Side-chain swaps in a minibinder against the Disabled homolog 1 PID domain

The target was the PID domain of human Disabled homolog 1.

Target sequence: KGEGVRYKAKLIGIDEVSAARGDKLCQDSMMKLKGVVAGARSKGEHKQKIFLTISFGGIKIFDEKTGALQHHHAVHEISYIAKDITDHRAFGYVCGKEGNHRFVAIKTAQAAEPVILDLRDLFQLIYELKQREELEKKAQKDKQCEQAVYQTIL

Starting binder sequence: PPYRRRNGNHLVIDFALMFAEMAERLLAELRKEIAAGNERAARKIRDILRETAEFFGLKEILEAARRLQ

All structures and binding outcomes here were computed rather than measured, so experiments might disagree.

Design 1 made the swap F15V in the binder's first helix. F15 had rested against target I78, S79, I81 and F123, with a backbone hydrogen bond to S79. Predicted binding after F15V was stronger. Valine kept that bond and still met target I78, S79 and F123, while binder I13 now packed against target I81. A smaller hydrophobic side chain probably let this segment settle more comfortably along the target's strand. This became the parent sequence.

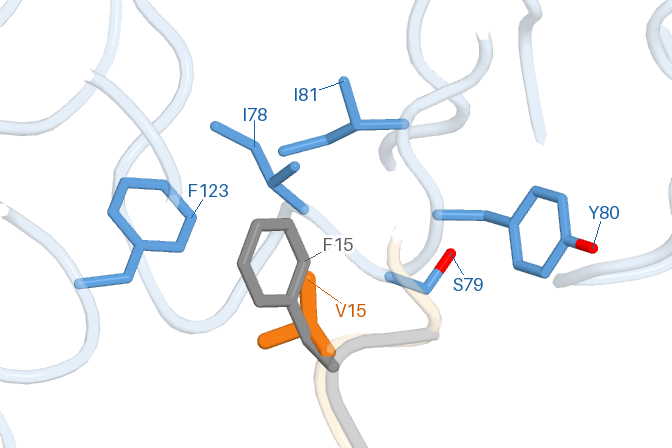
F15V beside target I78, S79, I81 and F123, with the old side chain gray, the new one orange and target residues blue. Each close-up shows one of several predicted models, with close polar atoms joined by dashes; a bond that most other predictions lack is treated as absent in the text.

Design 2 combined I13W and M22I. I13, in the binder's second strand, had paired backbones with target I81 and touched I116 and R120. M22, in the first helix, had lain against target Q124, Y127 and E128. This form was predicted to grip the target far less tightly. It could not be placed reliably, so its contacts were uncertain. Tryptophan may have crowded the paired strands, though either swap could have been responsible. Neither was kept.

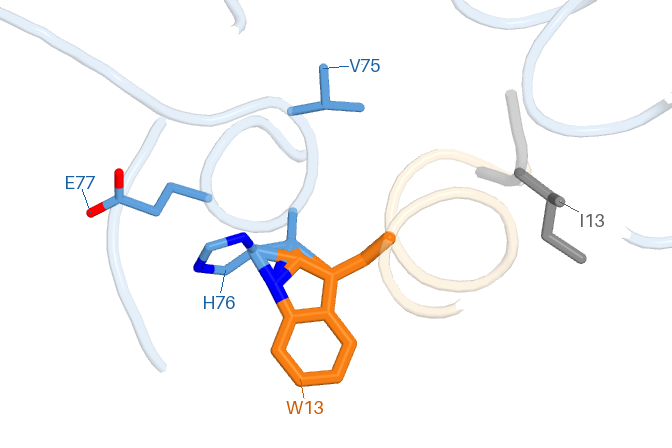
I13W with target V75, H76 and E77, the parent overlaid on the new pose.

Design 3 paired N9G with V12A. Binder loop residue N9 had only grazed target K83, D84 and I85, while V12 in the second strand had touched target Y80 and A82. The takeaway was that predicted binding improved slightly. Glycine brushed target K83 and alanine kept valine's partners, so the contacts did not explain the gain. Both swaps entered the parent sequence.

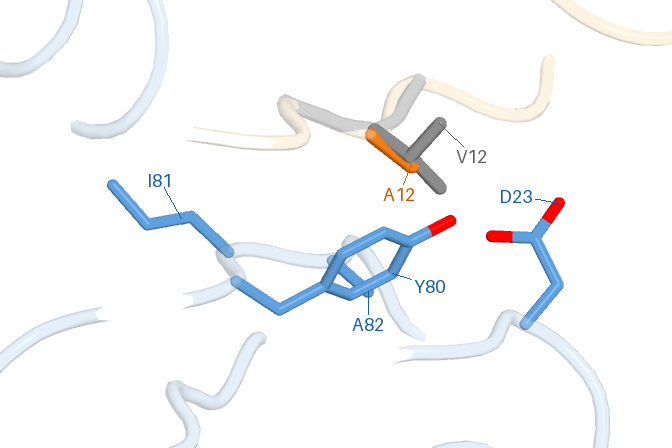
V12A near target D23, Y80, I81 and A82.

Design 4 carried D14Y and I48Y. D14, in the binder's second strand, had formed a salt bridge with target R21 and touched Y80. I48, in the second helix, had met target E134, L135 and K138. Modelled binding after these swaps was far weaker, and no dependable bound arrangement emerged. The missing negative charge, the added bulk or both may have been the cause. The parent sequence stayed.

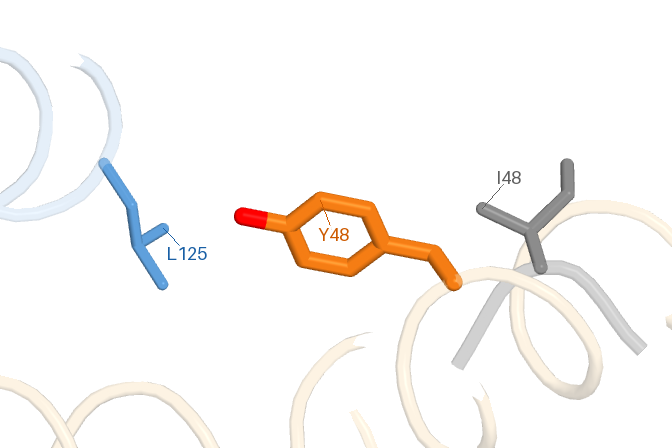
I48Y with target L125, the parent overlaid on the new pose.

Design 5 introduced H10Y, A12I and F56E. On the binder's second strand, H10 had touched target I85, and A12 target Y80 and A82. Binder F56, in the second helix, had nestled among target V75, I126, Y127 and K130. This form was predicted to grip about as tightly as its parent. The pose shifted, however, and the glutamate hydrogen-bonded to target H76, E98 and H101. The tyrosine met target K83 and I85, and the isoleucine D23 and Y80. New polar contacts may have offset lost hydrophobic packing. The swaps were not retained.

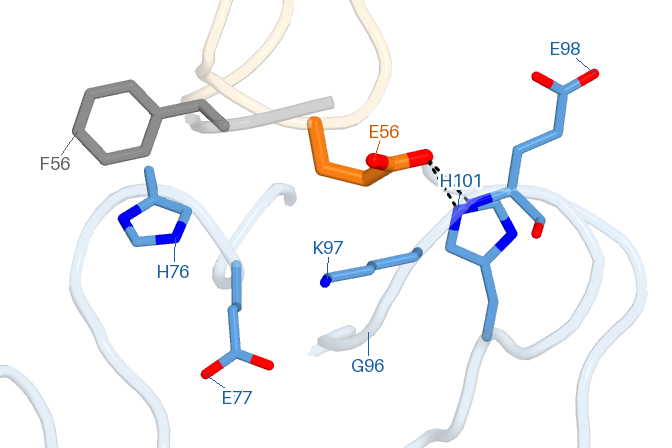
F56E with target H76, E77, E98 and H101, the parent overlaid on the new pose.

Design 6 combined Y3S, R5K and M22F. Binder loop residue Y3 had leaned on target R120, R5 in the first strand had lacked a steady partner, and M22 had spanned target Q124, Y127 and E128. The computed takeaway was a large deterioration in binding. Serine and lysine only skimmed target R120 and E113, respectively. Phenylalanine met target Y127 and Q131 but not Q124 or E128. Lost packing at binder positions 3 and 22 plausibly contributed, though no swap was isolated. All were dropped.

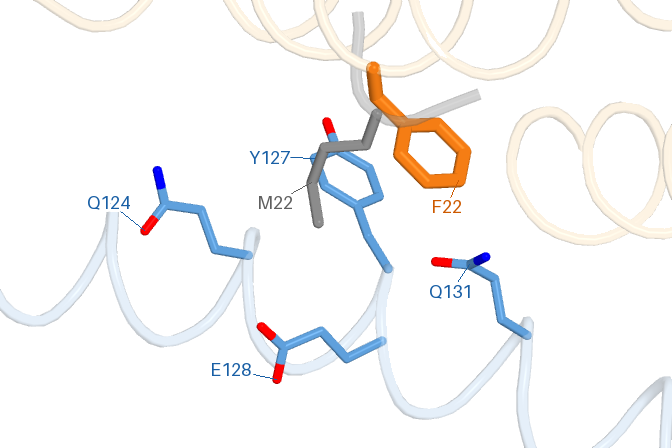
M22F beside target Q124, Y127, E128 and Q131.

Design 7 made I13V alone. Binder I13 had bonded to the backbone of target I81 and packed against R120. Predicted binding after I13V was weaker. Valine preserved the bond and touched target I81, but no longer reached R120. Isoleucine's extra carbon probably helped fill the space between the target's strand and helix, and it stayed in the parent sequence.

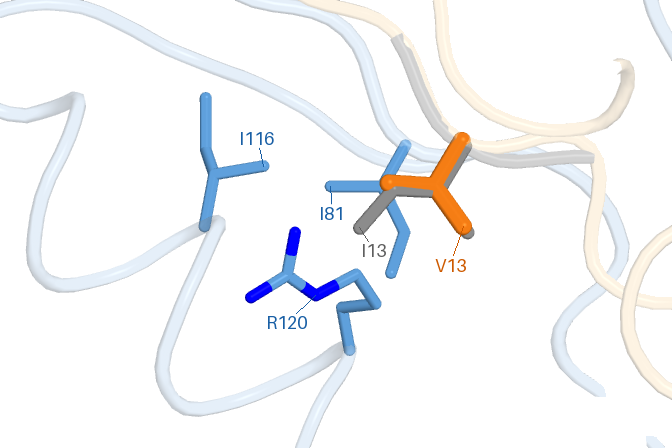
I13V among target I81, I116 and R120.

Design 8 made F19W in the binder's first helix, where F19 had contacted target V75, F123 and Y127. The F19W form was predicted to grip the target less tightly. Tryptophan had the same partners, so the contacts offered no clear explanation, although its larger ring system may have fitted awkwardly. The swap was discarded.

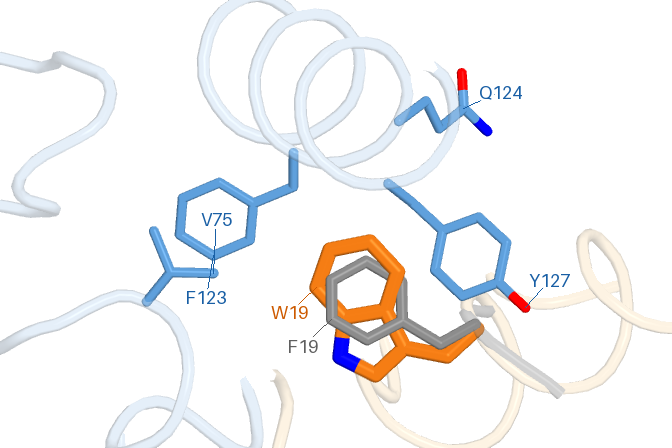
F19W beside target V75, F123, Q124 and Y127.

Design 9 made I48A, at the binder position that had pressed against target E134, L135 and K138. The takeaway for I48A was a slight improvement in predicted binding. Alanine still touched target E134 and L135 but gave up K138. The facing helices may have needed little side-chain bulk between them. The swap was carried forward.

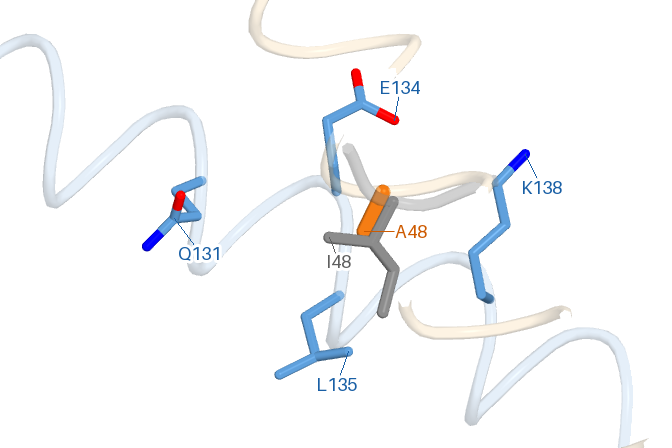
I48A facing target Q131, E134, L135 and K138.

Design 10 made L26H in the binder's first helix. L26 had lain against target Q131 and L135. Computed binding after L26H was about the same. Histidine kept target Q131 and exchanged L135 for Y127, apparently an even trade on this partly polar surface. The parent sequence kept leucine.

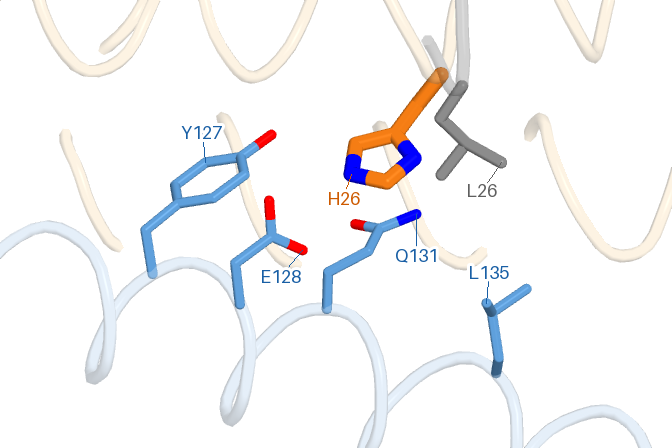
L26H near target Y127, E128, Q131 and L135.

Design 11 made A16K, also in the first helix. Binder A16 had made only glancing contact with target R21 and S79. The A16K form was predicted to grip the target more tightly. Lysine packed against target S79 and hydrogen-bonded to the backbone of H76. Its long chain and terminal amine probably reached a carbonyl that alanine could not use. This became the parent sequence.

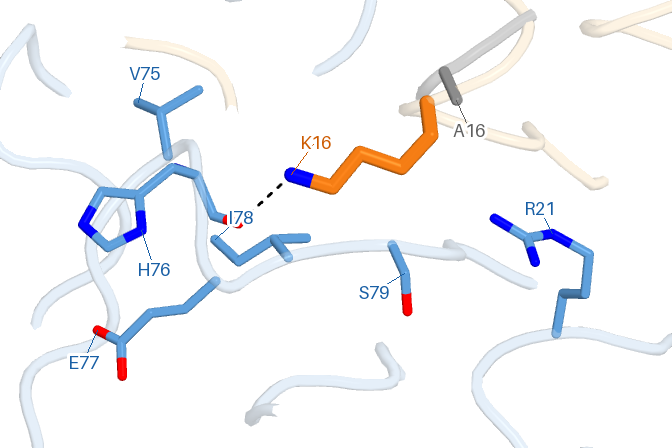
A16K with target R21, H76, I78 and S79.

Design 12 paired R4M with K44R. R4, in the binder's first strand, had held no lasting target contact, and K44 in the second helix had touched target K138. The modelled takeaway was that binding improved slightly. Methionine brushed target L117 and R120, while the new arginine met target K138 and A139 and formed a salt bridge with D142. That charge pair was a plausible contributor, but the swaps were not separated. Both were kept.

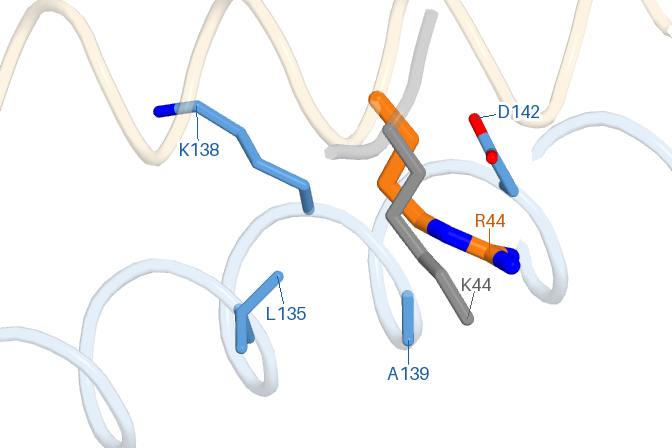
K44R facing target L135, K138, A139 and D142.

Design 13 combined F19I and L26H. Binder F19 had touched target V75, F123 and Y127, and binder L26 target Q131 and L135. Predicted binding after the pair was essentially unchanged. Isoleucine retained target F123 and Y127 but lost V75, while histidine met Q131 and hydrogen-bonded to Y127. The exchanges seemed to matter little overall, and the parent sequence stayed.

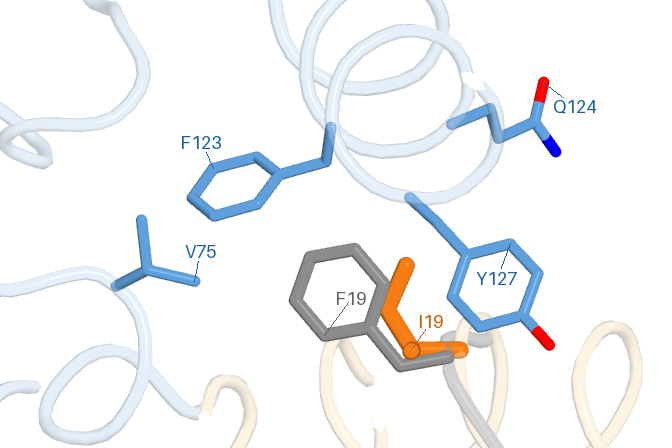
F19I beside target V75, F123, Q124 and Y127.

Design 14 carried D47Y and G57S. D47, in the binder's second helix, had rested on target K138, and binder loop residue G57 had grazed target H76. This form was expected to grip about as tightly as its parent. Tyrosine kept target K138 and hydrogen-bonded to K141, while serine found no regular partner. The new bond may only have made up for removing a negative charge near these lysines. Neither swap was kept.

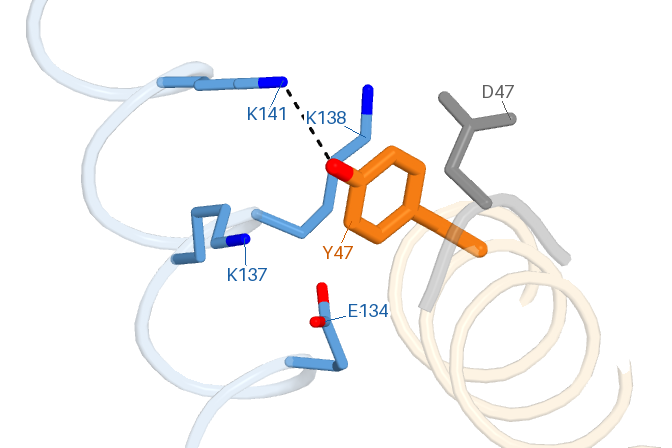
D47Y near target E134, K137, K138 and K141.

Design 15 paired M18Y with F56L. M18, in the binder's first helix, had touched target R120 and Q124, and binder F56 had sat among target V75, I126, Y127 and K130. The takeaway was that predicted binding deteriorated. Tyrosine kept methionine's partners and added a hydrogen bond to target Q124, but leucine reached only Y127. Packing lost without replacement at position 56 was a likely cause, although M18Y could not be excluded. Both were dropped.

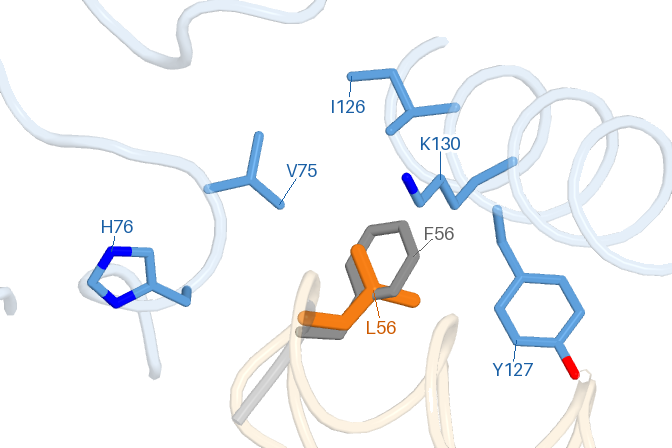
F56L among target V75, H76, I126, Y127 and K130.

Design 16 combined V15F and F19V. Binder V15 had contacted target I78 through I81 and F123, and binder F19 target V75, F123 and Y127. Modelled binding after these swaps was weaker. The new F15 lost target Y80, and V19 lost target V75. This agreed with design 1 in suggesting that position 15 preferred valine, though the share due to F19V was unknown. The parent sequence was unchanged.

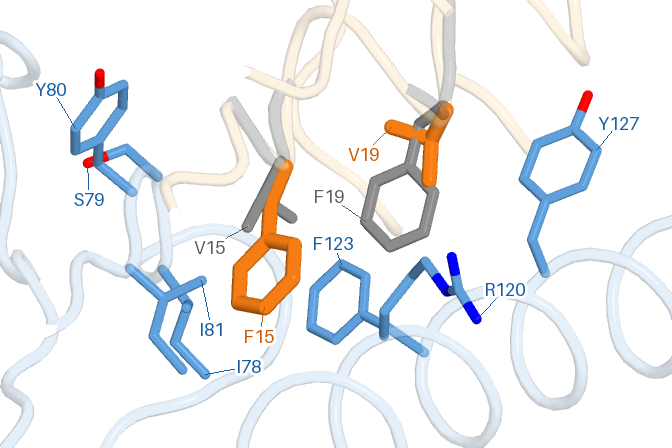
V15F and F19V with target I78, S79, Y80, I81, F123 and Y127.

Design 17 made F19I alone, replacing the ring that had met target V75, F123 and Y127. The F19I form was predicted to grip about as tightly as before. Isoleucine held target F123 and Y127, and binder A23 gained contact with Y127. An aromatic ring thus seemed unnecessary at position 19. The swap was not carried forward.

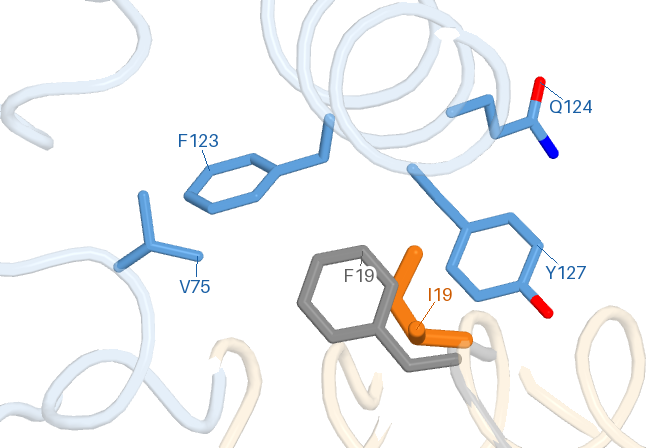
F19I near target V75, F123, Q124 and Y127.

Design 18 carried K16M and A23N, both in the first helix. Binder K16 had bonded to the backbone of target H76 and touched S79, while binder A23 had skimmed target Y127 and Q131. The computed takeaway was that binding deteriorated. Methionine lay against target R21 and S79 without the H76 bond, and asparagine hydrogen-bonded to target Y127 and Q131. A cost for losing the amine would fit design 11, but A23N might also have contributed. Neither was kept.

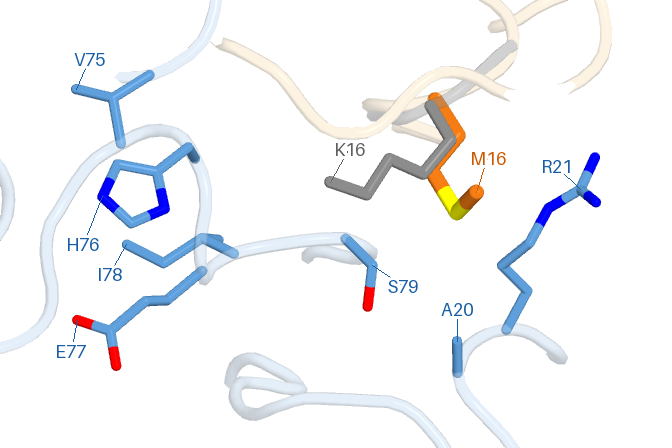
K16M with target R21, H76, I78 and S79.

Design 19 combined F19I, L26H and R50I. Binder F19 had met target V75, F123 and Y127, and binder L26 target Q131 and L135. R50, in the binder's second helix, had made no consistent target contact. Predicted binding after these swaps was stronger. Binder I19 and H26 repeated their contacts from design 13, and I50 had no steady target partner. Only R50I distinguished the two designs, so it made the difference in this background. Its contacts did not explain why, although an effect on the binder's own fold was possible. All three swaps were kept.

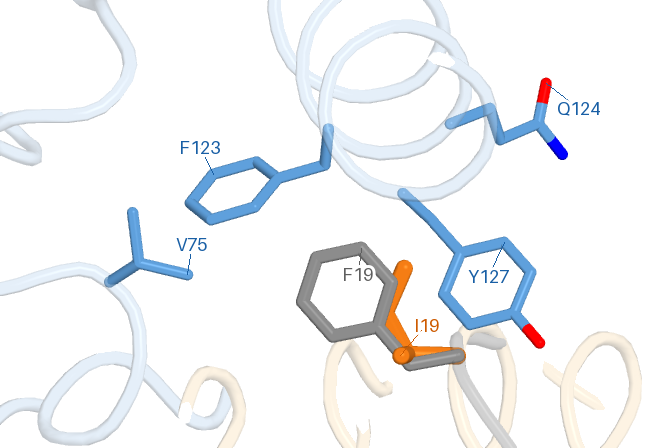
F19I alongside target V75, F123, Q124 and Y127.

Design 19 was the best overall, with a confidently modelled interface and far better predicted binding than the start. It carried R4M, N9G, V12A, F15V, A16K, F19I, L26H, K44R, I48A and R50I.

Final binder sequence: PPYMRRNGGHLAIDVKLMIAEMAERHLAELRKEIAAGNERAARRIRDALIETAEFFGLKEILEAARRLQ

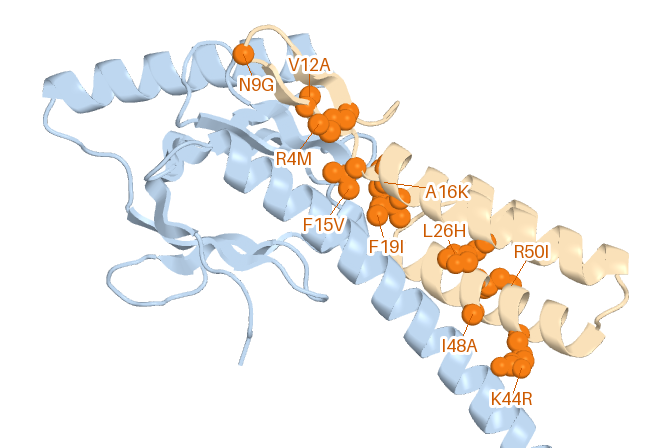
The whole final complex, with the target pale blue, the binder pale orange and side chains that differ from the start as orange spheres.

The predictions favored a binder that paired with the target's strand, through backbone hydrogen bonds from binder positions 11, 13 and 15 to target K83, I81 and S79. Along this stretch they preferred isoleucine at 13 to reach target R120, a compact valine at 15, and lysine at 16 to bond to the backbone of target H76. The best design also kept aspartate at 14 opposite target R21.

Against the target's long helix, the favored binder offered methionines at 18 and 22, isoleucine or phenylalanine at 19, and phenylalanine at 56, covering the surface around target F123, Q124 and Y127. Position 26 accepted leucine or histidine, and alanine was slightly preferred to isoleucine at 48. Arginine at 44, facing target D142, came with a slight gain, and isoleucine at 50 helped alongside I19 and H26 without steady target contact.

The predictions argued against valine at 13, phenylalanine at 15 and tryptophan at 19. Less certainly, because the swaps came in groups, they also disfavored leucine at 56, methionine at 16 and large aromatic residues at 13, 14, 22 or 48, which appeared in the designs with the steepest predicted losses.